# Shaping a nanobody against a Cryptosporangium anti-anti-sigma factor

The target, an anti-anti-sigma factor from Cryptosporangium: MKDEVRVDGERPEFVPHGDGPPPAAATVSVQNQGDADREAFALVTFVGEIDLGTAPALGDTVLRGTTEATAVVLDLSAVTFLDSAGVRLLDNLVHAYEGRGCVVRLVAPEHGVARFTLTLCAFRSDLVETTVSAARDSLN

The starting nanobody: QVQLQESGGGLVQAGGSLRLSCAASGSISSIDIGGWYRQAPGKQREFVAISHEEREYYAGSVKGRFTISRDNAKNTVYLQMNSLEPEDTAVYYCNVRDGYDSYWGQGTQVTVSA

Folding the sequences together gives this model.
Amino acid sequence: MKDEVRVDGERPEFVPHGDGPPPAAATVSVQNQGDADREAFALVTFVGEIDLGTAPALGDTVLRGTTEATAVVLDLSAVTFLDSAGVRLLDNLVHAYEGRGCVVRLVAPEHGVARFTLTLCAFRSDLVETTVSAARDSLN
Amino acid sequence: QVQLQESGGGLVQAGGSLRLSCAASGSISSIDIGGWYRQAPGKQREFVAISHEEREYYAGSVKGRFTISRDNAKNTVYLQMNSLEPEDTAVYYCNVRDGYDSYWGQGTQVTVSA
């Protein structure tokens, strides 16, 4: 089952008529993963901008969607903007997961927006992998 | 093994258009996330556009001028670039995720002359 929430950071002055929903600044989805040979984990996929405007709703959604998980992979592959407020969100998530005994890993591909920011902020490199496959392998 | 091949770059006058293609081949069943990044000389690689599911995301500097699209049957991602400006000059890189792993192309040069 895939759960997804759209979070708007800044809204346009108007709402277009007749054409689909307004663009979302960010989305996050939670997918339960696992197979016969591996431990199950929650794959959390972030897309778009993680900043002061989007972080609180994204954080609430992620924590509520992973209450039963014993392992979580936070996938930042499609993050298009990550600032200090976004890094604070990620740090808060790590703290929350570690506090309840949940193993957490982050995915930030080489050359991606998230990798650059996490490196500049000296984020815990022991938790950051380049691919979901590598993060999954590190959980065992 | 997955290989990405970008094409469609080249030299164009300001105001012109180019269409970039990125074809994925090898052991790839589908594209989960497709995207384009660019790197100008002496600058960091920057986000241009991402397509995920039915949503598209663009850098502010290219909104309204660039359109990302894809053909899932061909495992190909496209970038239509209209109203090109000299500031769009860069090497353009395709990036795709197949659900778990990400792959980068070799890059294609786009040069926009005044």

The site centres on the target's strands, where T27, V47 and the neighbouring G48 offer small side chains and backbone to pack against. Charged target residues such as E4, R6 and D75 lie nearby, along with a patch around Q33, F41 and L43.

However reasonable they look, all structures and binding outcomes here are computed, and none is measured. Each step alters the incumbent, the best design so far. Residues belong to the nanobody unless labelled as the target's, and numbering is sequential along each chain, following no antibody scheme.

## Step 1: I33L + I50V + Y57A

I33 in CDR1 and I50 in CDR2 both rest on target A78, while Y57 in CDR2 covers target V47 and G48. Predicted affinity is lower. The variant cannot be placed reliably, so blaming the lost ring at 57 is only an inference.

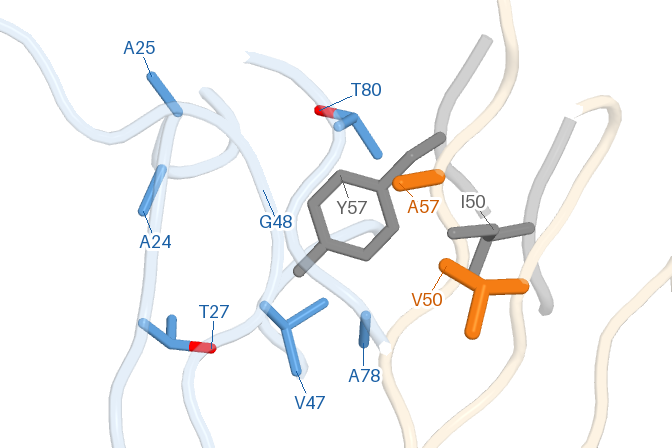
Y57A and I50V near target V47, G48 and A78, with old side chains gray, new ones orange and target residues blue. The close-ups each come from a single predicted structure, whose polar contacts are dashed; only those that persist from model to model count as bonds in the text.

## Step 2: I33F + Y57T + Y100M

Positions 33 and 57 change again, joined by Y100 in CDR3, which hydrogen-bonds to target Q33 and the backbone of target V132. The calculation strongly disfavors the combination and gives no dependable pose. Threonine may be too small to replace the ring at 57.

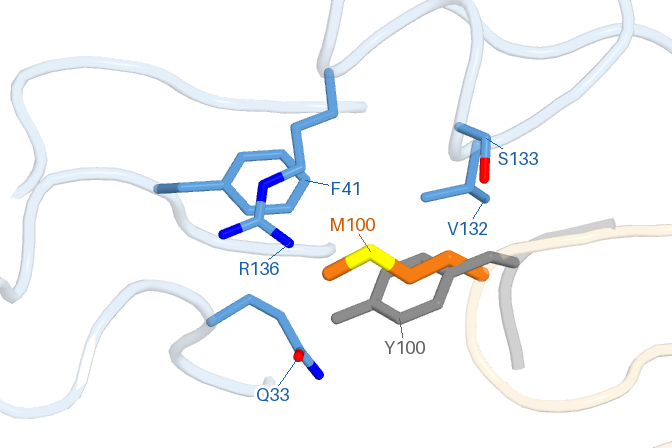
Y100M beside target Q33, F41 and V132.

## Step 3: E53L + R55E + Y57F

In CDR2, E53 and R55 sit near like charges, target E4 and R6 respectively. R55 also touches target T27, and Y57 lies over target V47 and G48. Together the changes are predicted to stabilize the complex, and this becomes the incumbent.

L53 meets target T27, E55 hydrogen-bonds to the backbone of target A24, and F57 spreads over target A25, A26, T27, V47 and G48. H52 gains a hydrogen bond to target T27, though D101 loses its bond to target S133. Less repulsion and broader packing could both contribute.

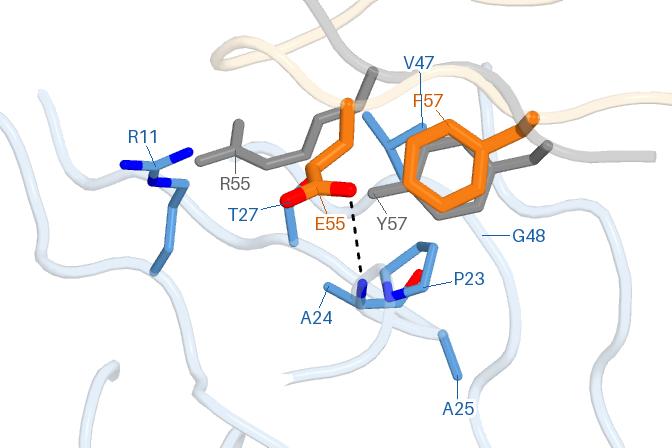
Y57F and R55E against target A24, T27 and V47.

## Step 4: I33V + F57Y + Y100F

I33 now only grazes the target, F57 holds its broad patch, and Y100 lies against target Q33, F41 and L43. By the model, this variant is much less likely to bind. F100 keeps those neighbours and adds target R136, but Y57 retreats to target V47 and G48. The restored hydroxyl may keep the ring from settling.

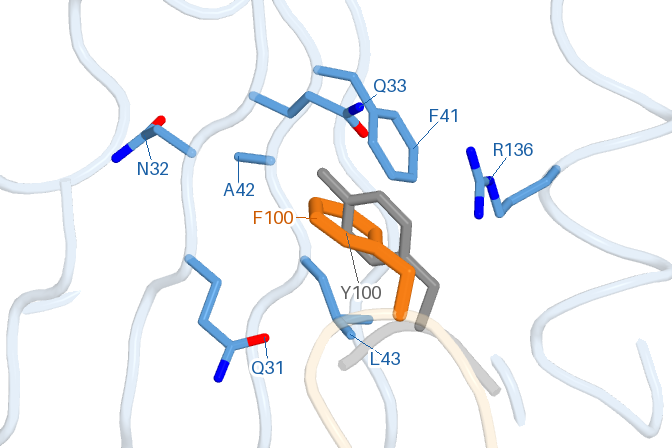
Y100F among target Q33, F41, L43 and R136.

## Step 5: I33T + R97L + Y100E

R97 in CDR3 forms a salt bridge with target D75 and a hydrogen bond with target T45. It changes along with the lightly engaged I33 and the well-packed Y100. Predicted affinity falls sharply, and no clear pose emerges. Leucine cannot form that bridge, and glutamate probably suits the greasy target F41 and L43 poorly.

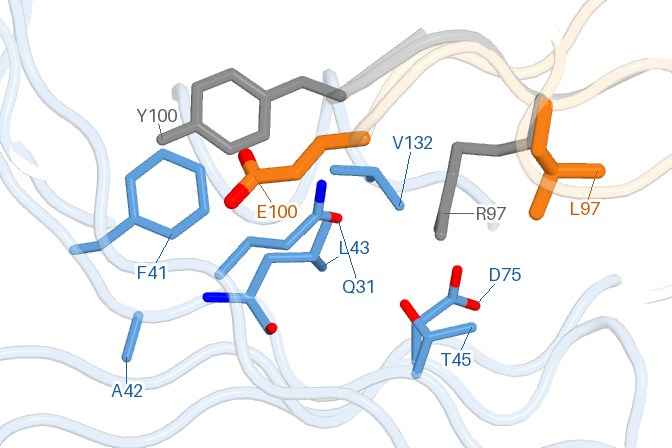
Y100E and R97L, laid onto the earlier design's pose, near target F41, L43 and D75.

## Step 6: I33T + E55S + Y100D

E55 bonds to the backbone of target A24, I33 skims target V47, and Y100 occupies the patch at target F41. The variant is heavily disfavored by the calculation. Its placement is uncertain, but a carboxylate beside nonpolar side chains is again a plausible cost.

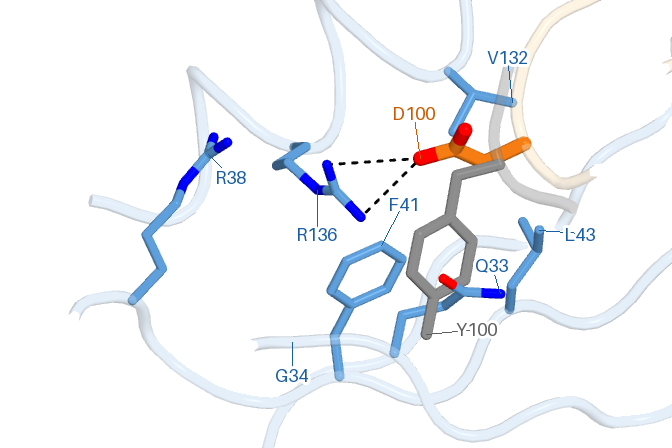
Y100D near target Q33, F41 and L43.

## Step 7: I50L + L53F + F57H

I50 contacts target V47 and A78, L53 contacts target T27, and F57 bridges target A25 to T27, V47 and G48. The changes are predicted to destabilize the complex.

The nanobody shifts: H57 keeps only target V47 and G48, F53 makes little contact, and H52 and E55 lose their hydrogen bonds. The new shapes seem to disturb the fit of CDR2 as a whole.

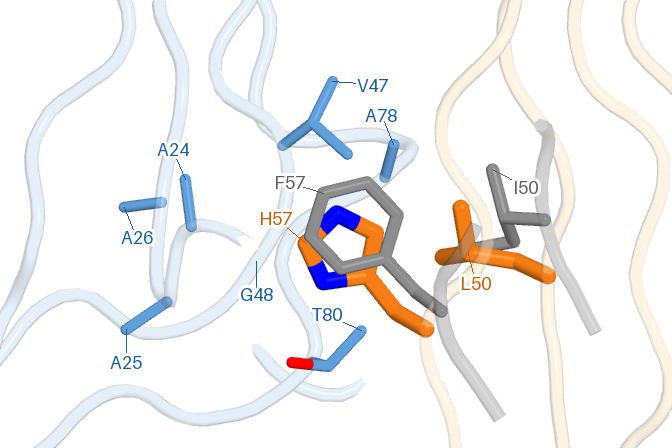
F57H and I50L near target V47, G48, A78 and T80.

## Step 8: D32N + E54F + R97H

D32 in CDR1 brushes target Q31, E54 in CDR2 brushes target R11, and R97 pairs with target D75. Binding becomes far less likely by the model, which finds no convincing arrangement. Histidine, shorter than arginine and mostly neutral, probably cannot sustain the salt bridge.

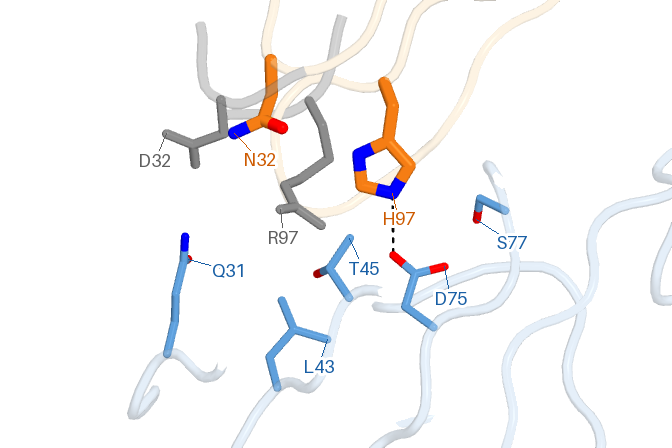
R97H and D32N near target Q31, T45 and D75.

## Step 9: R97Y + G99I + Y100W

These CDR3 changes replace the partner of target D75, a glycine just reaching target L43, and the tyrosine on target F41. Predicted affinity is much lower. With no trustworthy pose, lost charge pairing and crowding are reasonable guesses.

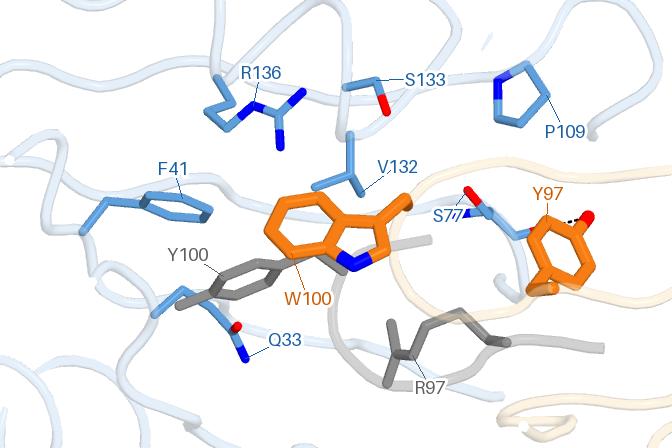
Y100W and R97Y near target Q33, F41 and S77.

## Step 10: I50R + F57L + D101N

I50 and F57 both press on target V47, while D101 in CDR3 lies at the fringe of target S133 and R136. The calculation strongly disfavors this set and leaves its geometry unresolved. A charge in a nonpolar contact and the loss of a flat ring could each be costly.

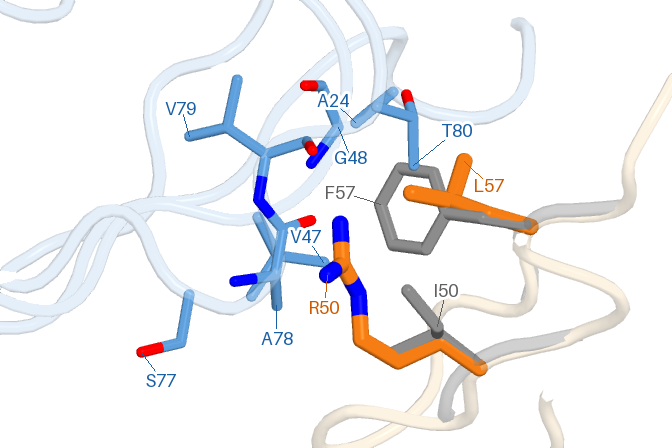
F57L and I50R, laid onto the earlier design's pose, near target V47, G48 and A78.

## Step 11: H52N + L53I + G99A

H52 hydrogen-bonds to target T27 and leans on target V47. L53 also meets target T27, and G99 skirts target L43. Modest as they look, the changes are predicted to destabilize the complex greatly. No reliable structure shows why, though asparagine may fail to reproduce histidine's mix of bonding and packing.

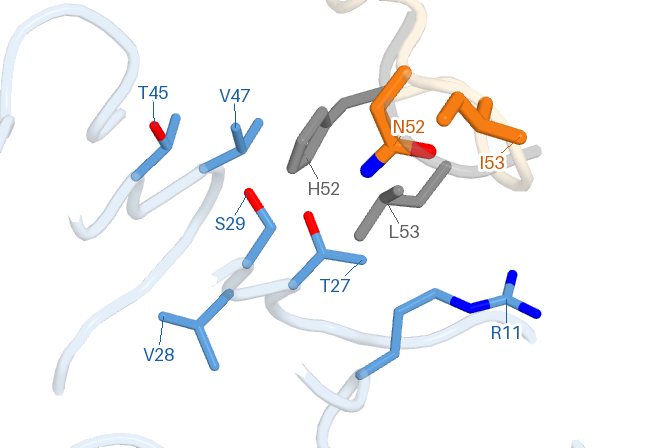
H52N and L53I, laid onto the earlier design's pose, near target T27, S29 and V47.

## Step 12: D32T + L53F + F57L

D32 hardly reaches target Q31, whereas L53 and F57 both sit against target T27. The modelled chance of binding drops steeply, with no settled pose. F53 and L57 have each appeared in a disfavored variant, which suggests a shape mismatch without isolating either.

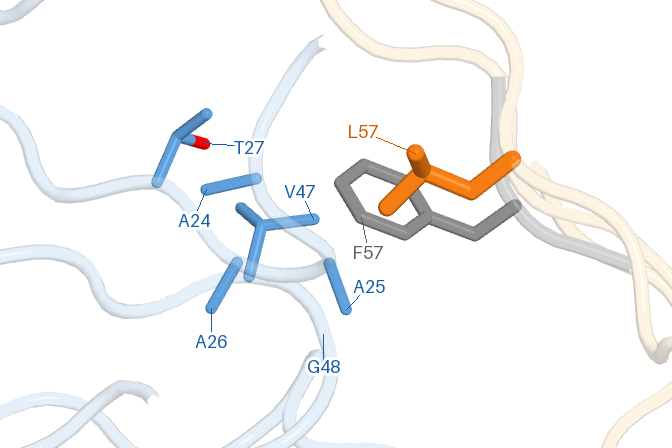
F57L beside target A25, T27, V47 and G48.

## Step 13: D32N + I33V + Y100L

D32 and I33 make only glancing contacts, and Y100 rests on target Q33, F41 and L43. Predicted affinity is much higher, and all three changes enter the incumbent.

N32 hydrogen-bonds to target Q31, V33 packs against target V47, and L100 touches target Q33. The unchanged H52 adds packing with target T27 and V28 and a bond to target S29. Smaller side chains at 33 and 100 may let the loops seat more closely. D32N and I33V each appeared in a disfavored set earlier, so a set's outcome need not describe every member.

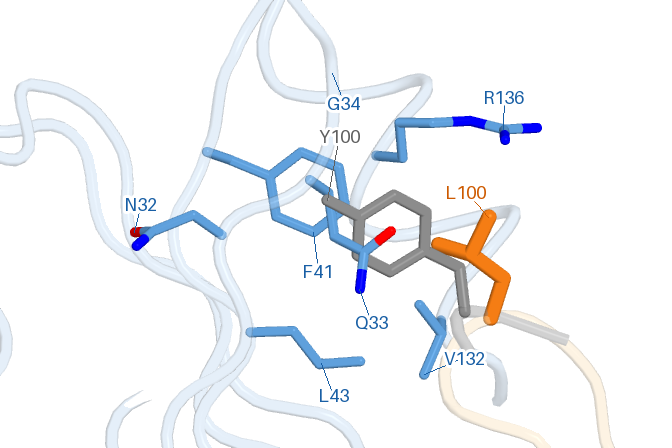
Y100L near target Q33, F41 and L43.

## Step 14: S30N + G34A + S102D

S30 and G34 in CDR1 and S102 in CDR3 have no lasting contact with the target. The calculation favors the variant, which becomes the incumbent. N30 just grazes target K2 and the other two still make no steady contact, so the contacts do not explain the gain.

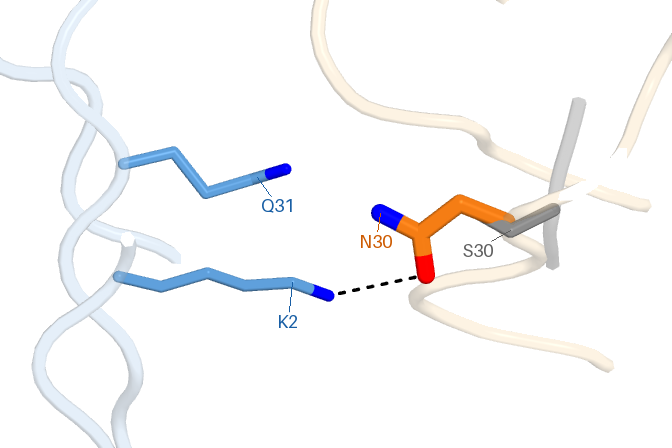
S30N near target K2 and Q31.

## Step 15: L53I + F57Y + G99A

L53 now lies against target E4, T27 and S29, F57 retains its patch, and G99 lightly touches target L43. The result is far less likely to bind, by the model.

I53 loses target S29, yet Y57 gains hydrogen bonds to target T27, so the contacts hardly account for so large a drop. As step 4 also suggests, a hydroxyl here may cost more than it returns.

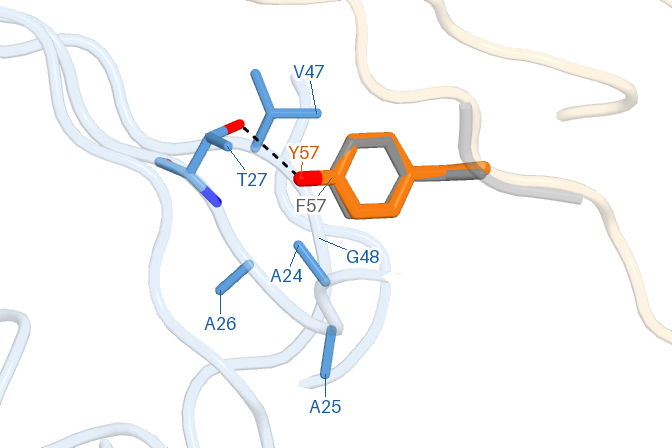
F57Y beside target A26, T27 and V47.

## Step 16: N30R + E55F + F57S

N30 is at the edge of target K2, E55 rests on target A24 and T27, and F57 covers the adjoining surface. A large destabilization is predicted.

F55 takes over the ring's patch, while S57 and R30 make no steady contact. N32 and H52 lose their bonds to target Q31 and T27, and V33 leaves target V47. Supplying the ring from another position apparently pulls the other contacts out of register.

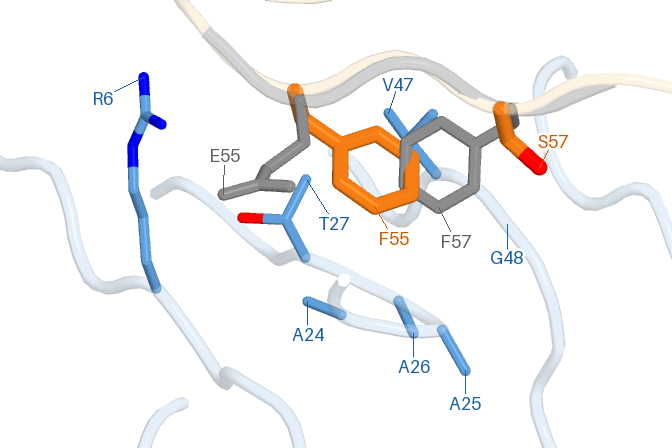
E55F and F57S near target A24, T27 and V47.

## Step 17: N32G + G99A + L100N

N32 bonds to target Q31, G99 sits loosely near target L43, and L100 contacts target Q33 and F41. Predicted affinity is lower. G32 loses its contact, N100 trades packing for a backbone hydrogen bond to target R136, and R97 loses a bond to target S77. These losses plausibly add up.

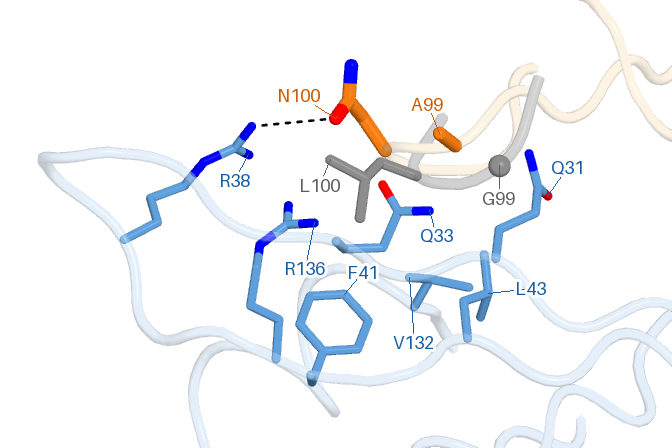
L100N and G99A near target Q33, F41 and R136.

## Step 18: N32D + E55R + F57H

N32 holds target Q31, while E55 and F57 share the surface around target T27. Predicted affinity is essentially unchanged, so the incumbent stays.

D32 keeps the bond and adds a salt bridge to target K2. R55 packs as E55 did, and H57 hydrogen-bonds to target T27 and the backbone of target A24. The new polar contacts may offset slightly narrower ring packing.

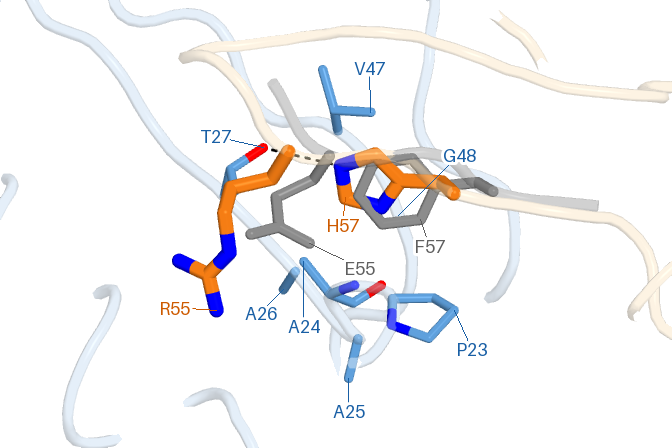
F57H and E55R near target A24, T27 and V47.

## The final design

The best design comes from step 14. It carries S30N + D32N + I33V + G34A + E53L + R55E + Y57F + Y100L + S102D, with a confidently modelled interface and a predicted affinity far above the start.

Its sequence: QVQLQESGGGLVQAGGSLRLSCAASGSISNINVAGWYRQAPGKQREFVAISHLEEEFYAGSVKGRFTISRDNAKNTVYLQMNSLEPEDTAVYYCNVRDGLDDYWGQGTQVTVSA

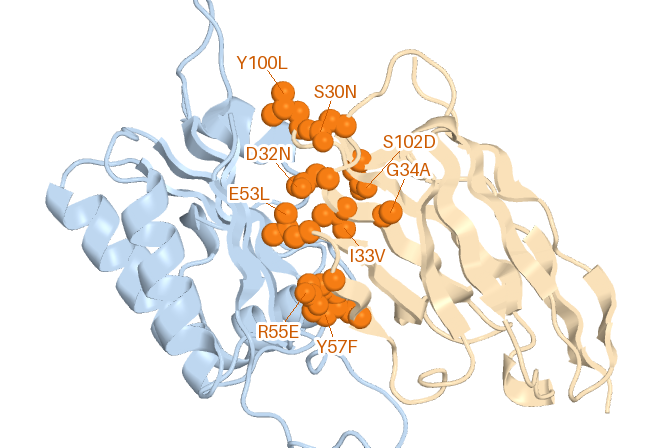
The whole final complex, with the target pale blue, the nanobody pale orange and side chains that differ from the start as orange spheres.

## What this target wants

The predictions favor an interface carried by CDR2 around target T27 and V47: a flat ring at 57, preferably phenylalanine, histidine at 52 for bonding and packing, and aliphatic I50 and L53. Around this core, they favor a hydrogen-bonding partner for target Q31 at 32, a compact valine at 33, arginine at 97 for target D75, and leucine at 100 against target Q33 and F41. Position 55 appears to accept either charge, and histidine at 57 is tolerated in one setting.

The calculation disfavors variants that remove the ring at 57 or restore its hydroxyl, replace R97, enlarge G99 or put an acid at 100. Every change was tried alongside others, so each of these preferences is an inference from combinations.